The target is an ArsR family transcriptional regulator from the Terrabacteria group.

Target sequence: MKKDTLSLIFTALADPTRRKILTRLAQSEATVKEVSEPFEISAPAISQHIKVLERAGLVERTSKGQWRTLTIRTEPLNEASAWVEKHRSEWNQRFDTLEEHLNTMTKKEEQ

Starting nanobody, numbered sequentially along the chain: QLQLVESGGGLVQPGGSLRLSCAASGFTSNFPGEAWVRQPHGKGLEYIATIYLDSGSTWYSDSVKGRFTISRDNAKNTLYLQMNSLKPEDTAMYYCAKTLLLFIPDFVEAYKGQGTQVTVSS

Predicted starting complex, target first:
């Protein structure tokens, strides 16, 4: 059993550069050179970002086509999204219940 | 080259209905989800509805749940928002977006359309 897949995913997503890399790969697959072009950071730094994304399962190197390219893998994002939505919905439900009670009290006073 | 084009907005009376459409072109990669977000004048973006393409699962904010319905026509690559029982509070610019995750605004900002105005007024 892998230990804490969500932590790997959220750690990978915490960095703005890694989020921009994912945004680029969501448009189309790309080589490391193509992914690197918009950034003013070193090639070793980009390579480290890609390794973090690969470890989280969000990026895969592929030989489809002519050469090694990077592709996004979105399956781990489904788990992260489900976790966020479950907890967000639970918090919103509890807050709405309290707000309705307070609003009812306020309406009675106004009448 | 990548484009999201919203349409279907307009002026409507409270209690009325509108159907928004969002046509996507130039997208070749798999986005796991699509969303409708809105921006009331002078406020930030609010997520109102999402749909995940693999599962078909939907999510709605509490402010629209039960009144709005998100749907998609995969053959036309078009996202829809059916808006019923409209209230003045629904007045906003409405955008469609492709999203990798709901809670990360960076992804919404990168793939948001130009918007269509919805105004609910007597």
């Amino acid at each position: 059993m892998k230990k804490d897949t969500l932590s790997l995913i959220f750690t990978a997503l915490a960095d703005p550069t890694r989020r921009k890399i994912l945004t680029r790969l969501a448009q189309s697959e790309a080589t490391v050179k193509e992914v690197s072009e918009p950034f003013e950071i070193s090639a070793p730094a980009i390579s480290q970002h890609i390794k973090v994304l690969e470890r989280a399962g969000l990026v895969e190197r592929t030989s489809k086509g002519q050469w090694r390219t990077l592709t996004i893998r979105t399956e781990p994002l489904n788990e992260a999204s489900a976790w966020v939505e479950k907890h967000r919905s639970e918090w919103n439900q509890r807050f709405d219940t309290l707000e309705e009670h307070l609003n009812t009290m306020t309406k009675k006073e106004e009448q | 080259q990548l484009q999201l084009v919203e349409s279907g907005g307009g002026l409507v009376q409270p209690g009325g209905s509108l159907r928004l459409s969002c046509a996507a072109s130039g997208f070749t990669s798999n986005f796991p989800g699509e969303a409708w977000v809105r921006q009331p004048h002078g406020k930030g973006l609010e997520y109102i509805a999402t749909i995940y393409l693999d599962s078909g699962s939907t999510w709605y904010s509490d402010s629209v749940k039960g009144r709005f319905t998100i749907s998609r026509d995969n053959a036309k690559n078009t996202l829809y928002l059916q808006m019923n029982s409209l209230k003045p509070e629904d007045t906003a610019m409405y955008y469609c977006a492709k999203t990798l995750l709901l809670f990360i605004p960076d992804f919404v900002e990168a793939y948001k359309g130009q918007g269509t105005q919805v105004t609910v007024s007597s």

All structures and outcomes described here come from computation, not from experiment.

Binding to the target, given the binder substitution Pro32 to Val, is predicted to stay about level. Proline rests against target Thr74, whereas valine lies against target Leu77. One small packing contact seems to be traded for another of similar worth, and the starting design remains the reference, the best design so far.

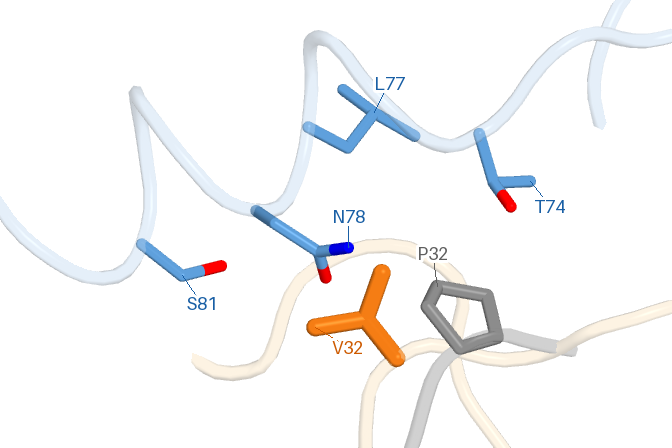
Binder Pro32 to Val, with the old side chain in gray, the new one in orange, and target Thr74, Leu77, Asn78 and Ser81 in blue. Here and below, any dashes link polar atoms that lie close in one sampled model; the description keeps to bonds found in a majority of the models.

For Pro32 to Leu, the predicted verdict on binding is unfavorable. Proline has a defined place beside target Thr74, but the leucine mutant cannot be positioned reliably. The longer side chain may be too bulky here, although there are no dependable contacts to confirm this.

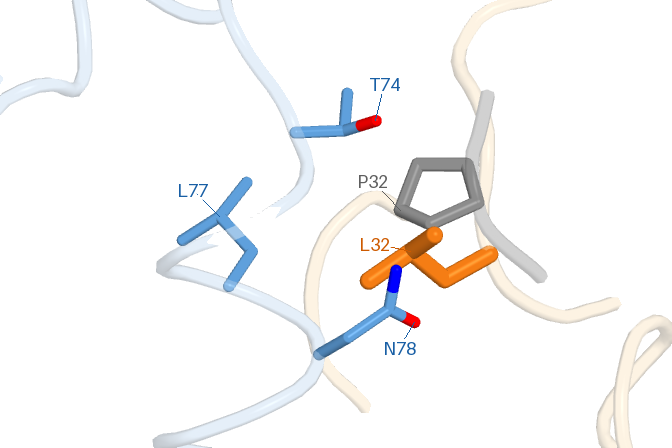
Binder Pro32 to Leu, shown with target Thr74, Leu77 and Asn78.

Changing binder Trp59 to Val makes no appreciable difference to predicted complex formation. Tryptophan leans on target Arg88, while valine meets Glu85, one helical turn away. Binder Tyr52 also gains a hydrogen bond to Glu85, and binder Tyr111 reaches target Ala26. These additions may only offset the loss of the large ring, and the reference is unchanged.

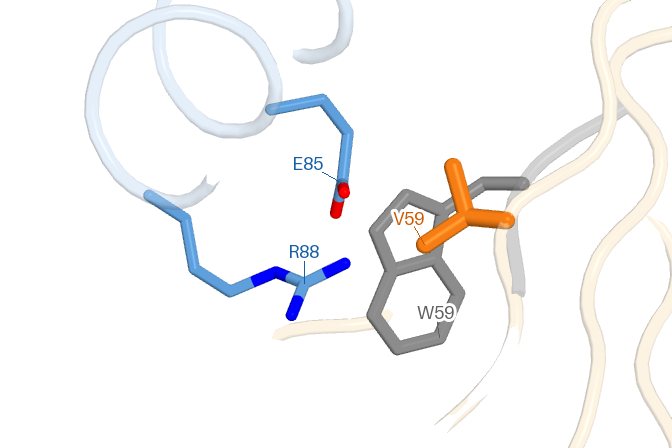
Binder Trp59 to Val, shown with target Glu85 and Arg88.

Checked in silico, Phe103 to Glu looks like a downgrade for the binder. The phenylalanine covers Val84 on a target helix, and with glutamate no trustworthy arrangement of the complex emerges. A carboxylate is costly to remove from water and is probably a poor partner for this nonpolar surface.

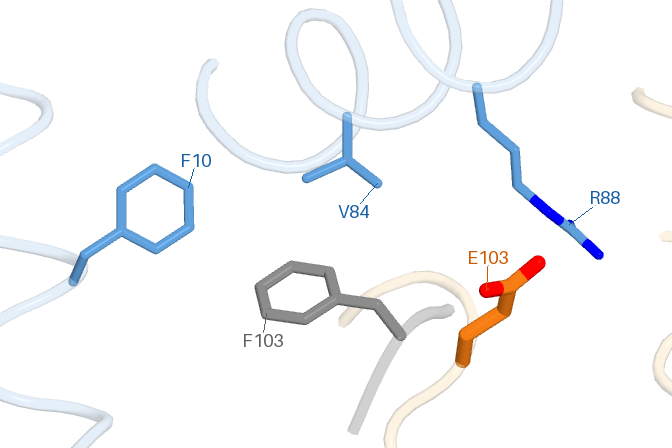
Binder Phe103 to Glu, with the mutant overlaid on the reference pose and target Phe10, Val84 and Arg88 drawn.

The modelled interaction made by the Trp59 to Pro mutant gains strength over the reference. Proline gives up target Arg88 for Glu85, binder Tyr52 forms a hydrogen bond to that glutamate, and binder Ala110 comes against target Thr23. Valine makes much the same exchange without benefit, so the contacts do not fully explain the gain; proline's restraint of the backbone may contribute. This mutant becomes the reference.

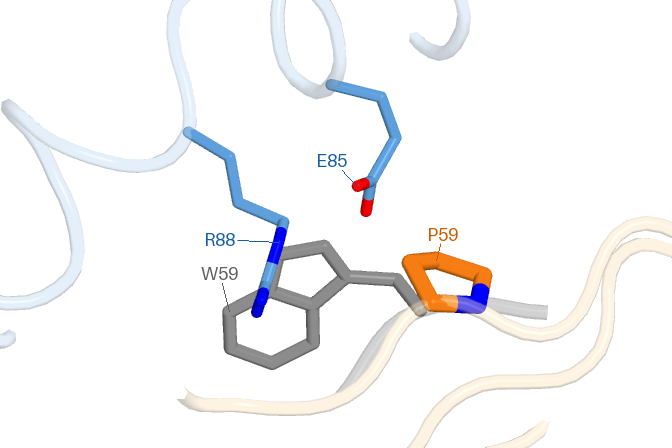
Binder Trp59 to Pro, with the earlier binder overlaid on the new pose and target Glu85 and Arg88 drawn.

In this model, Leu101 to Phe appears to leave the binder far better at binding the target. The ring keeps leucine's contacts with target Ala80 and Ser81 and extends to Phe10 and Leu13. Nearby, binder Phe103 adds target Glu85 and binder Ile104 adds target Leu13 and Arg19, although binder Ala110 leaves target Thr23. The larger side chain probably fills a hydrophobic space between helices that leucine only partly occupies. Phe101 joins Pro59 in the reference.

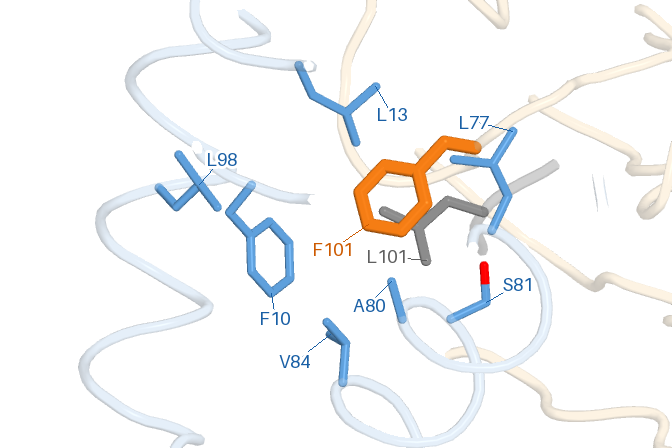
Binder Leu101 to Phe among target residues including Phe10, Leu13, Ala80 and Ser81.

With Pro32 to Val made in this new reference, predicted binding rises. As before, the side chain's contact moves from target Thr74 to Leu77, a suitable partner for a small hydrophobic group. The contacts do not show why the exchange now helps, but a substitution that is neutral in one background can evidently matter in another. Val32 is carried forward.

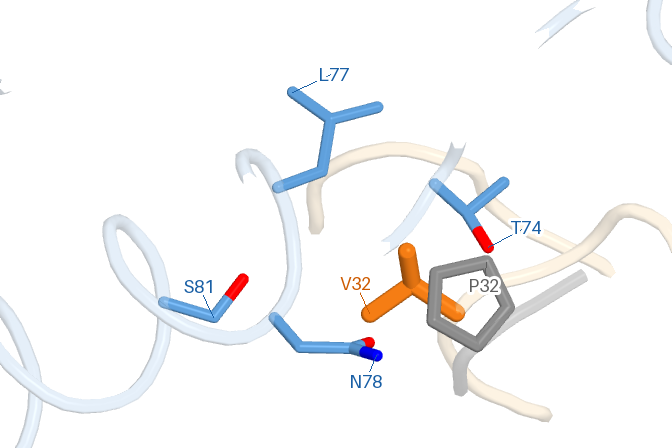
Binder Pro32 to Val, shown with target Thr74, Leu77, Asn78 and Ser81.

For Val32 to Ser, the computed verdict on binding is strongly unfavorable. Serine makes a hydrogen bond to target Asn78 but abandons valine's packing against Leu77. Such a bond must compete with water, and it apparently falls well short of repaying the lost nonpolar contact. Valine stays.

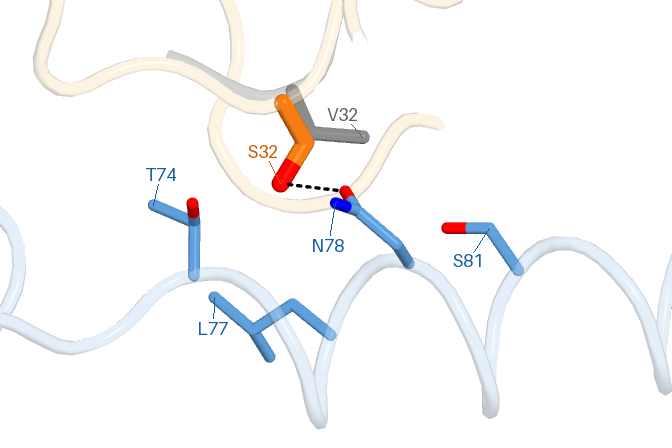
Binder Val32 to Ser, shown with target Thr74, Leu77, Asn78 and Ser81.

The expected consequence of binder Tyr111 to Gln for complex formation is a loss. Tyrosine lies against target Thr23 and forms hydrogen bonds to its backbone and to target Gln27. Glutamine only grazes Gln27, and binder Leu2 loses its contact with that residue too. Hydrogen-bonding ability alone seems insufficient without the reach and flat surface of the ring.

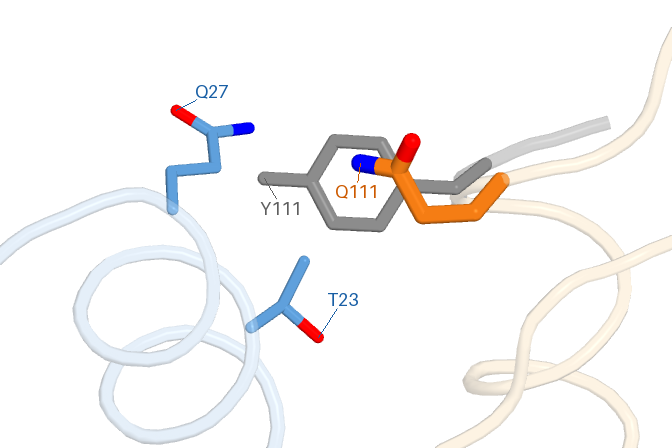
Binder Tyr111 to Gln, shown with target Thr23 and Gln27.

Assessed by computation, Asp106 to Lys looks like a severe downgrade for the binder. Aspartate forms a salt bridge with target Arg19, whereas the lysine mutant has no well-defined placement. The likely cause is charge reversal, which removes an attraction and would bring two positive groups together.

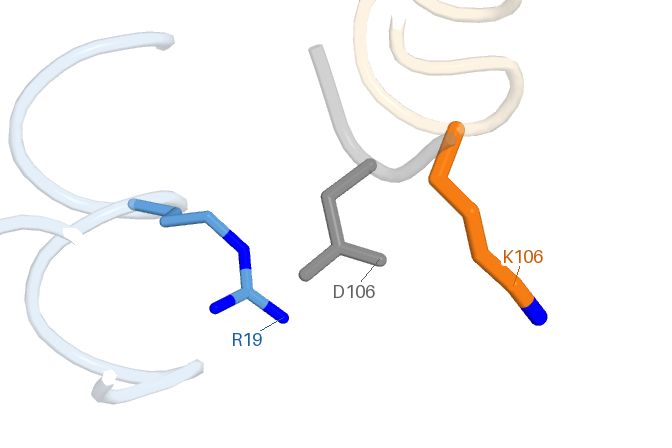
Binder Asp106 to Lys, shown with target Arg19.

The predicted interaction made by the Tyr52 to Asn mutant loses much strength against the reference. Tyrosine lies across target Ser81 and Glu85 and forms a hydrogen bond to the latter, while asparagine keeps no lasting contact, presumably because it is too short. Binder Asp54 also parts from target Asn78, and added packing between binder Asp106 and target Arg19 does not compensate.

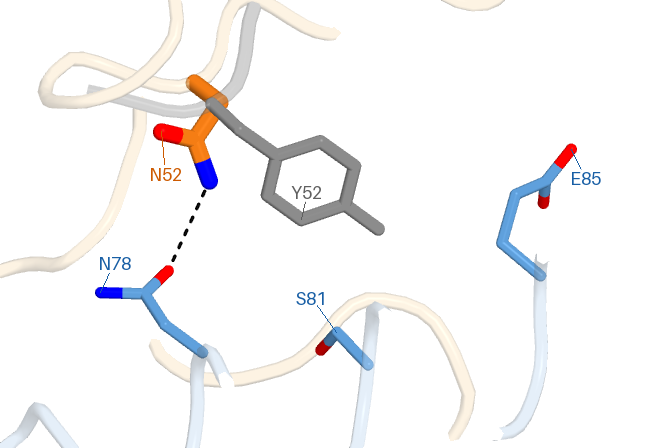
Binder Tyr52 to Asn, shown with target Asn78, Ser81 and Glu85.

As modelled, Phe101 to Met appears to leave the binder worse at binding the target. Methionine retains target Phe10 and Ala80 and picks up Val84, but lets go of Leu13 and Ser81. Binder Ile104 also loses target Arg19. Since both leucine and methionine rank below phenylalanine, the site seems to reward a broad, rigid ring beyond simple hydrophobicity.

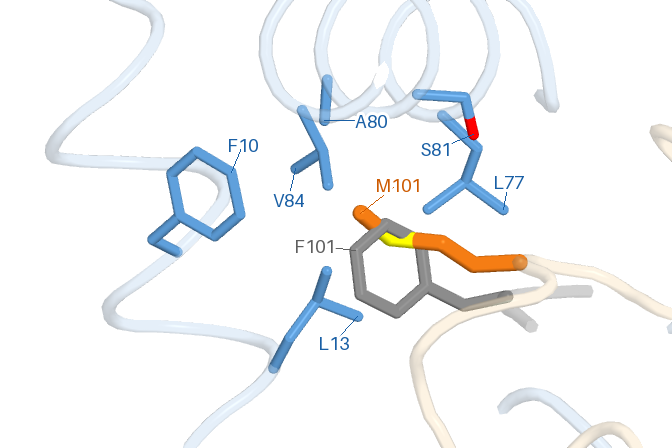
Binder Phe101 to Met among target residues including Phe10, Leu13, Ala80, Ser81 and Val84.

Given binder Phe103 to Val, binding is predicted to drop sharply. The ring rests on target Val84 and Glu85, but valine finds no consistent partner, and the binder shifts on the target. Binder Val32 gains a contact with target Asn78 as binder Asp54 loses one, and binder Asp106 packs against target Arg19. Taken with the glutamate mutant, this suggests that the position needs both size and nonpolar character.

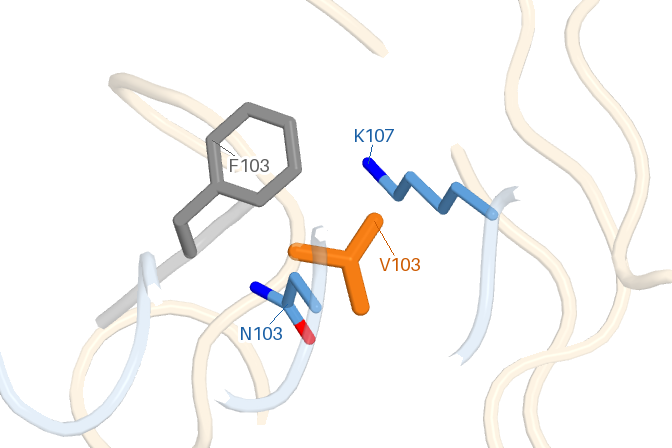
Binder Phe103 to Val, with the earlier binder overlaid on the new pose and the target's own Asn103 and Lys107 drawn.

Turning to binder Asn30 to Asp, the predicted verdict on binding is unfavorable. Asparagine sits against target Ala26 and Ile72, whereas aspartate merely brushes Thr74. The hydrogen bond from binder Thr28 to the backbone of target Ala26 disappears as well. Because the two side chains are nearly the same shape, the probable cause is a charge introduced beside nonpolar residues.

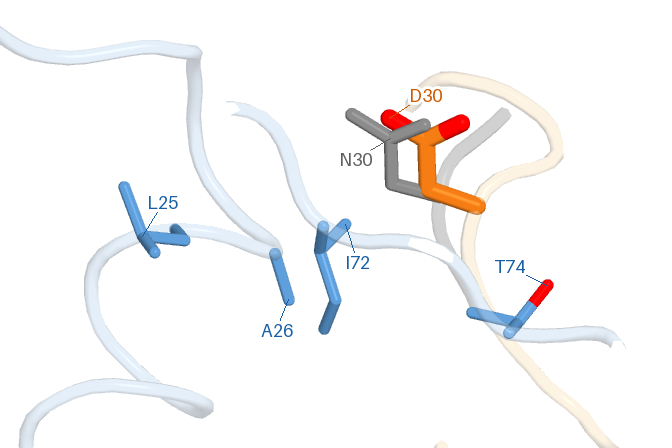
Binder Asn30 to Asp, shown with target Leu25, Ala26, Ile72 and Thr74.

The computed consequence of binder Leu100 to Lys for complex formation is a large loss. Leucine nestles among target Leu22, Ala26, Ile72 and Leu77, and the lysine mutant yields no credible binding geometry. Burying a charge in this hydrophobic cluster would be expensive, which plausibly accounts for the result.

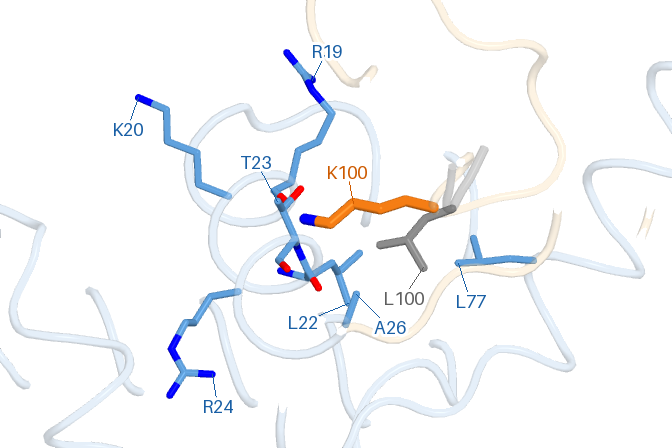
Binder Leu100 to Lys, with the mutant overlaid on the reference pose among target residues including Arg19, Leu22, Ala26 and Leu77.

Examined in silico, Leu100 to Met looks like a major downgrade for the binder. Methionine is nonpolar and might seem able to take over leucine's contacts with target Leu22, Ala26, Ile72 and Leu77, yet the placement of this mutant is also uncertain. Charge therefore cannot be the only concern here. Lysine and methionine are both unbranched and flexible, so leucine's compact, branched shape may be what the site requires.

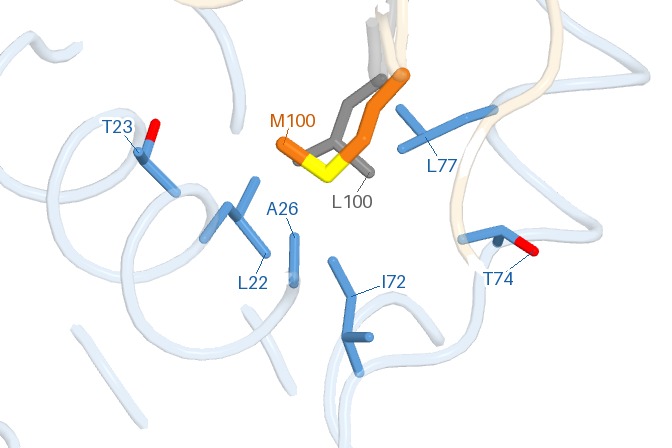
Binder Leu100 to Met among target residues including Leu22, Ala26, Ile72 and Leu77.

The modelled interaction made by the Phe107 to Tyr mutant is far weaker than that of the reference. Phenylalanine fits against target Leu13, Arg19 and Leu22, and adding a single hydroxyl leaves the complex without a reliable structure. The ring tip may occupy a snug, nonpolar space that offers the hydroxyl neither room nor a partner.

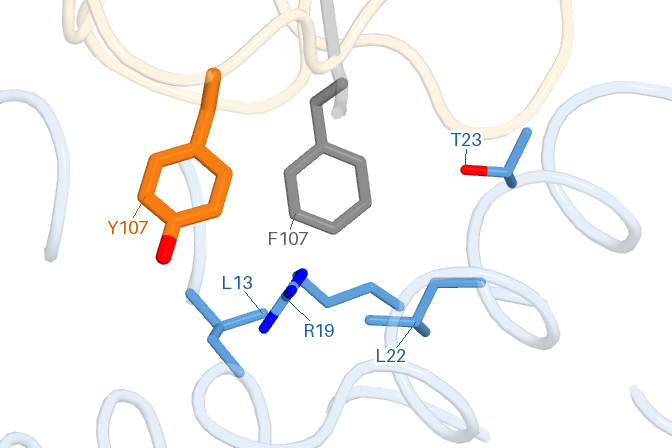
Binder Phe107 to Tyr, with the mutant overlaid on the reference pose and target Leu13, Arg19, Leu22 and Thr23 drawn.

The best design of the series carries Pro32 to Val, Trp59 to Pro and Leu101 to Phe. It ranks far above the start in predicted binding, and its interface is modelled with confidence.

Final sequence: QLQLVESGGGLVQPGGSLRLSCAASGFTSNFVGEAWVRQPHGKGLEYIATIYLDSGSTPYSDSVKGRFTISRDNAKNTLYLQMNSLKPEDTAMYYCAKTLFLFIPDFVEAYKGQGTQVTVSS

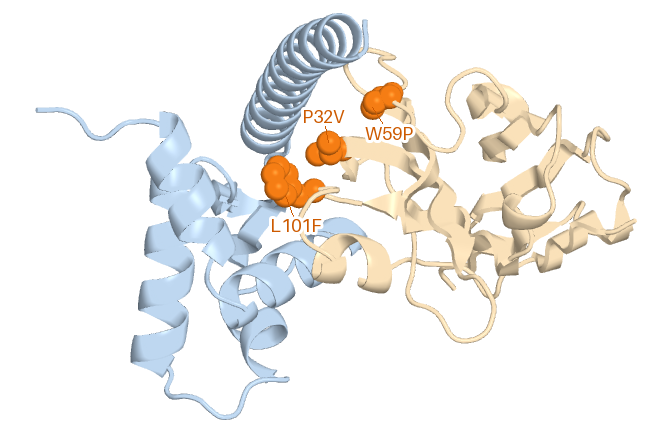
The whole final complex, with the target in pale blue, the binder in pale orange, and the substituted side chains Val32, Pro59 and Phe101 as orange spheres.

The predictions favor a binder that sets closely fitted hydrophobic side chains against this target's helices, chiefly from one loop. Binder position 100 needs a branched leucine for the cluster around target Leu22 and Leu77. Phenylalanine is preferred at 101 to span target Phe10, Leu13, Ala80 and Ser81, at 103 to cover target Val84, and at 107 to meet target Leu13, Arg19 and Leu22. Outside that loop, proline is favored at binder position 59, and valine at 32 once Pro59 and Phe101 are present.

Around this core, the predictions favor specific polar partners: binder Asp106 opposite target Arg19, binder Tyr52 reaching target Glu85, binder Tyr111 engaging target Thr23 and Gln27, and a neutral binder Asn30 beside target Ala26 and Ile72. The binder changes to avoid are charges at 30, 100 or 103, a positive charge at 106, leucine or serine at 32, and loss of the rings at 52, 101, 103 or 111. Even conservative substitutions, such as methionine at 100 or tyrosine at 107, carry a large predicted cost.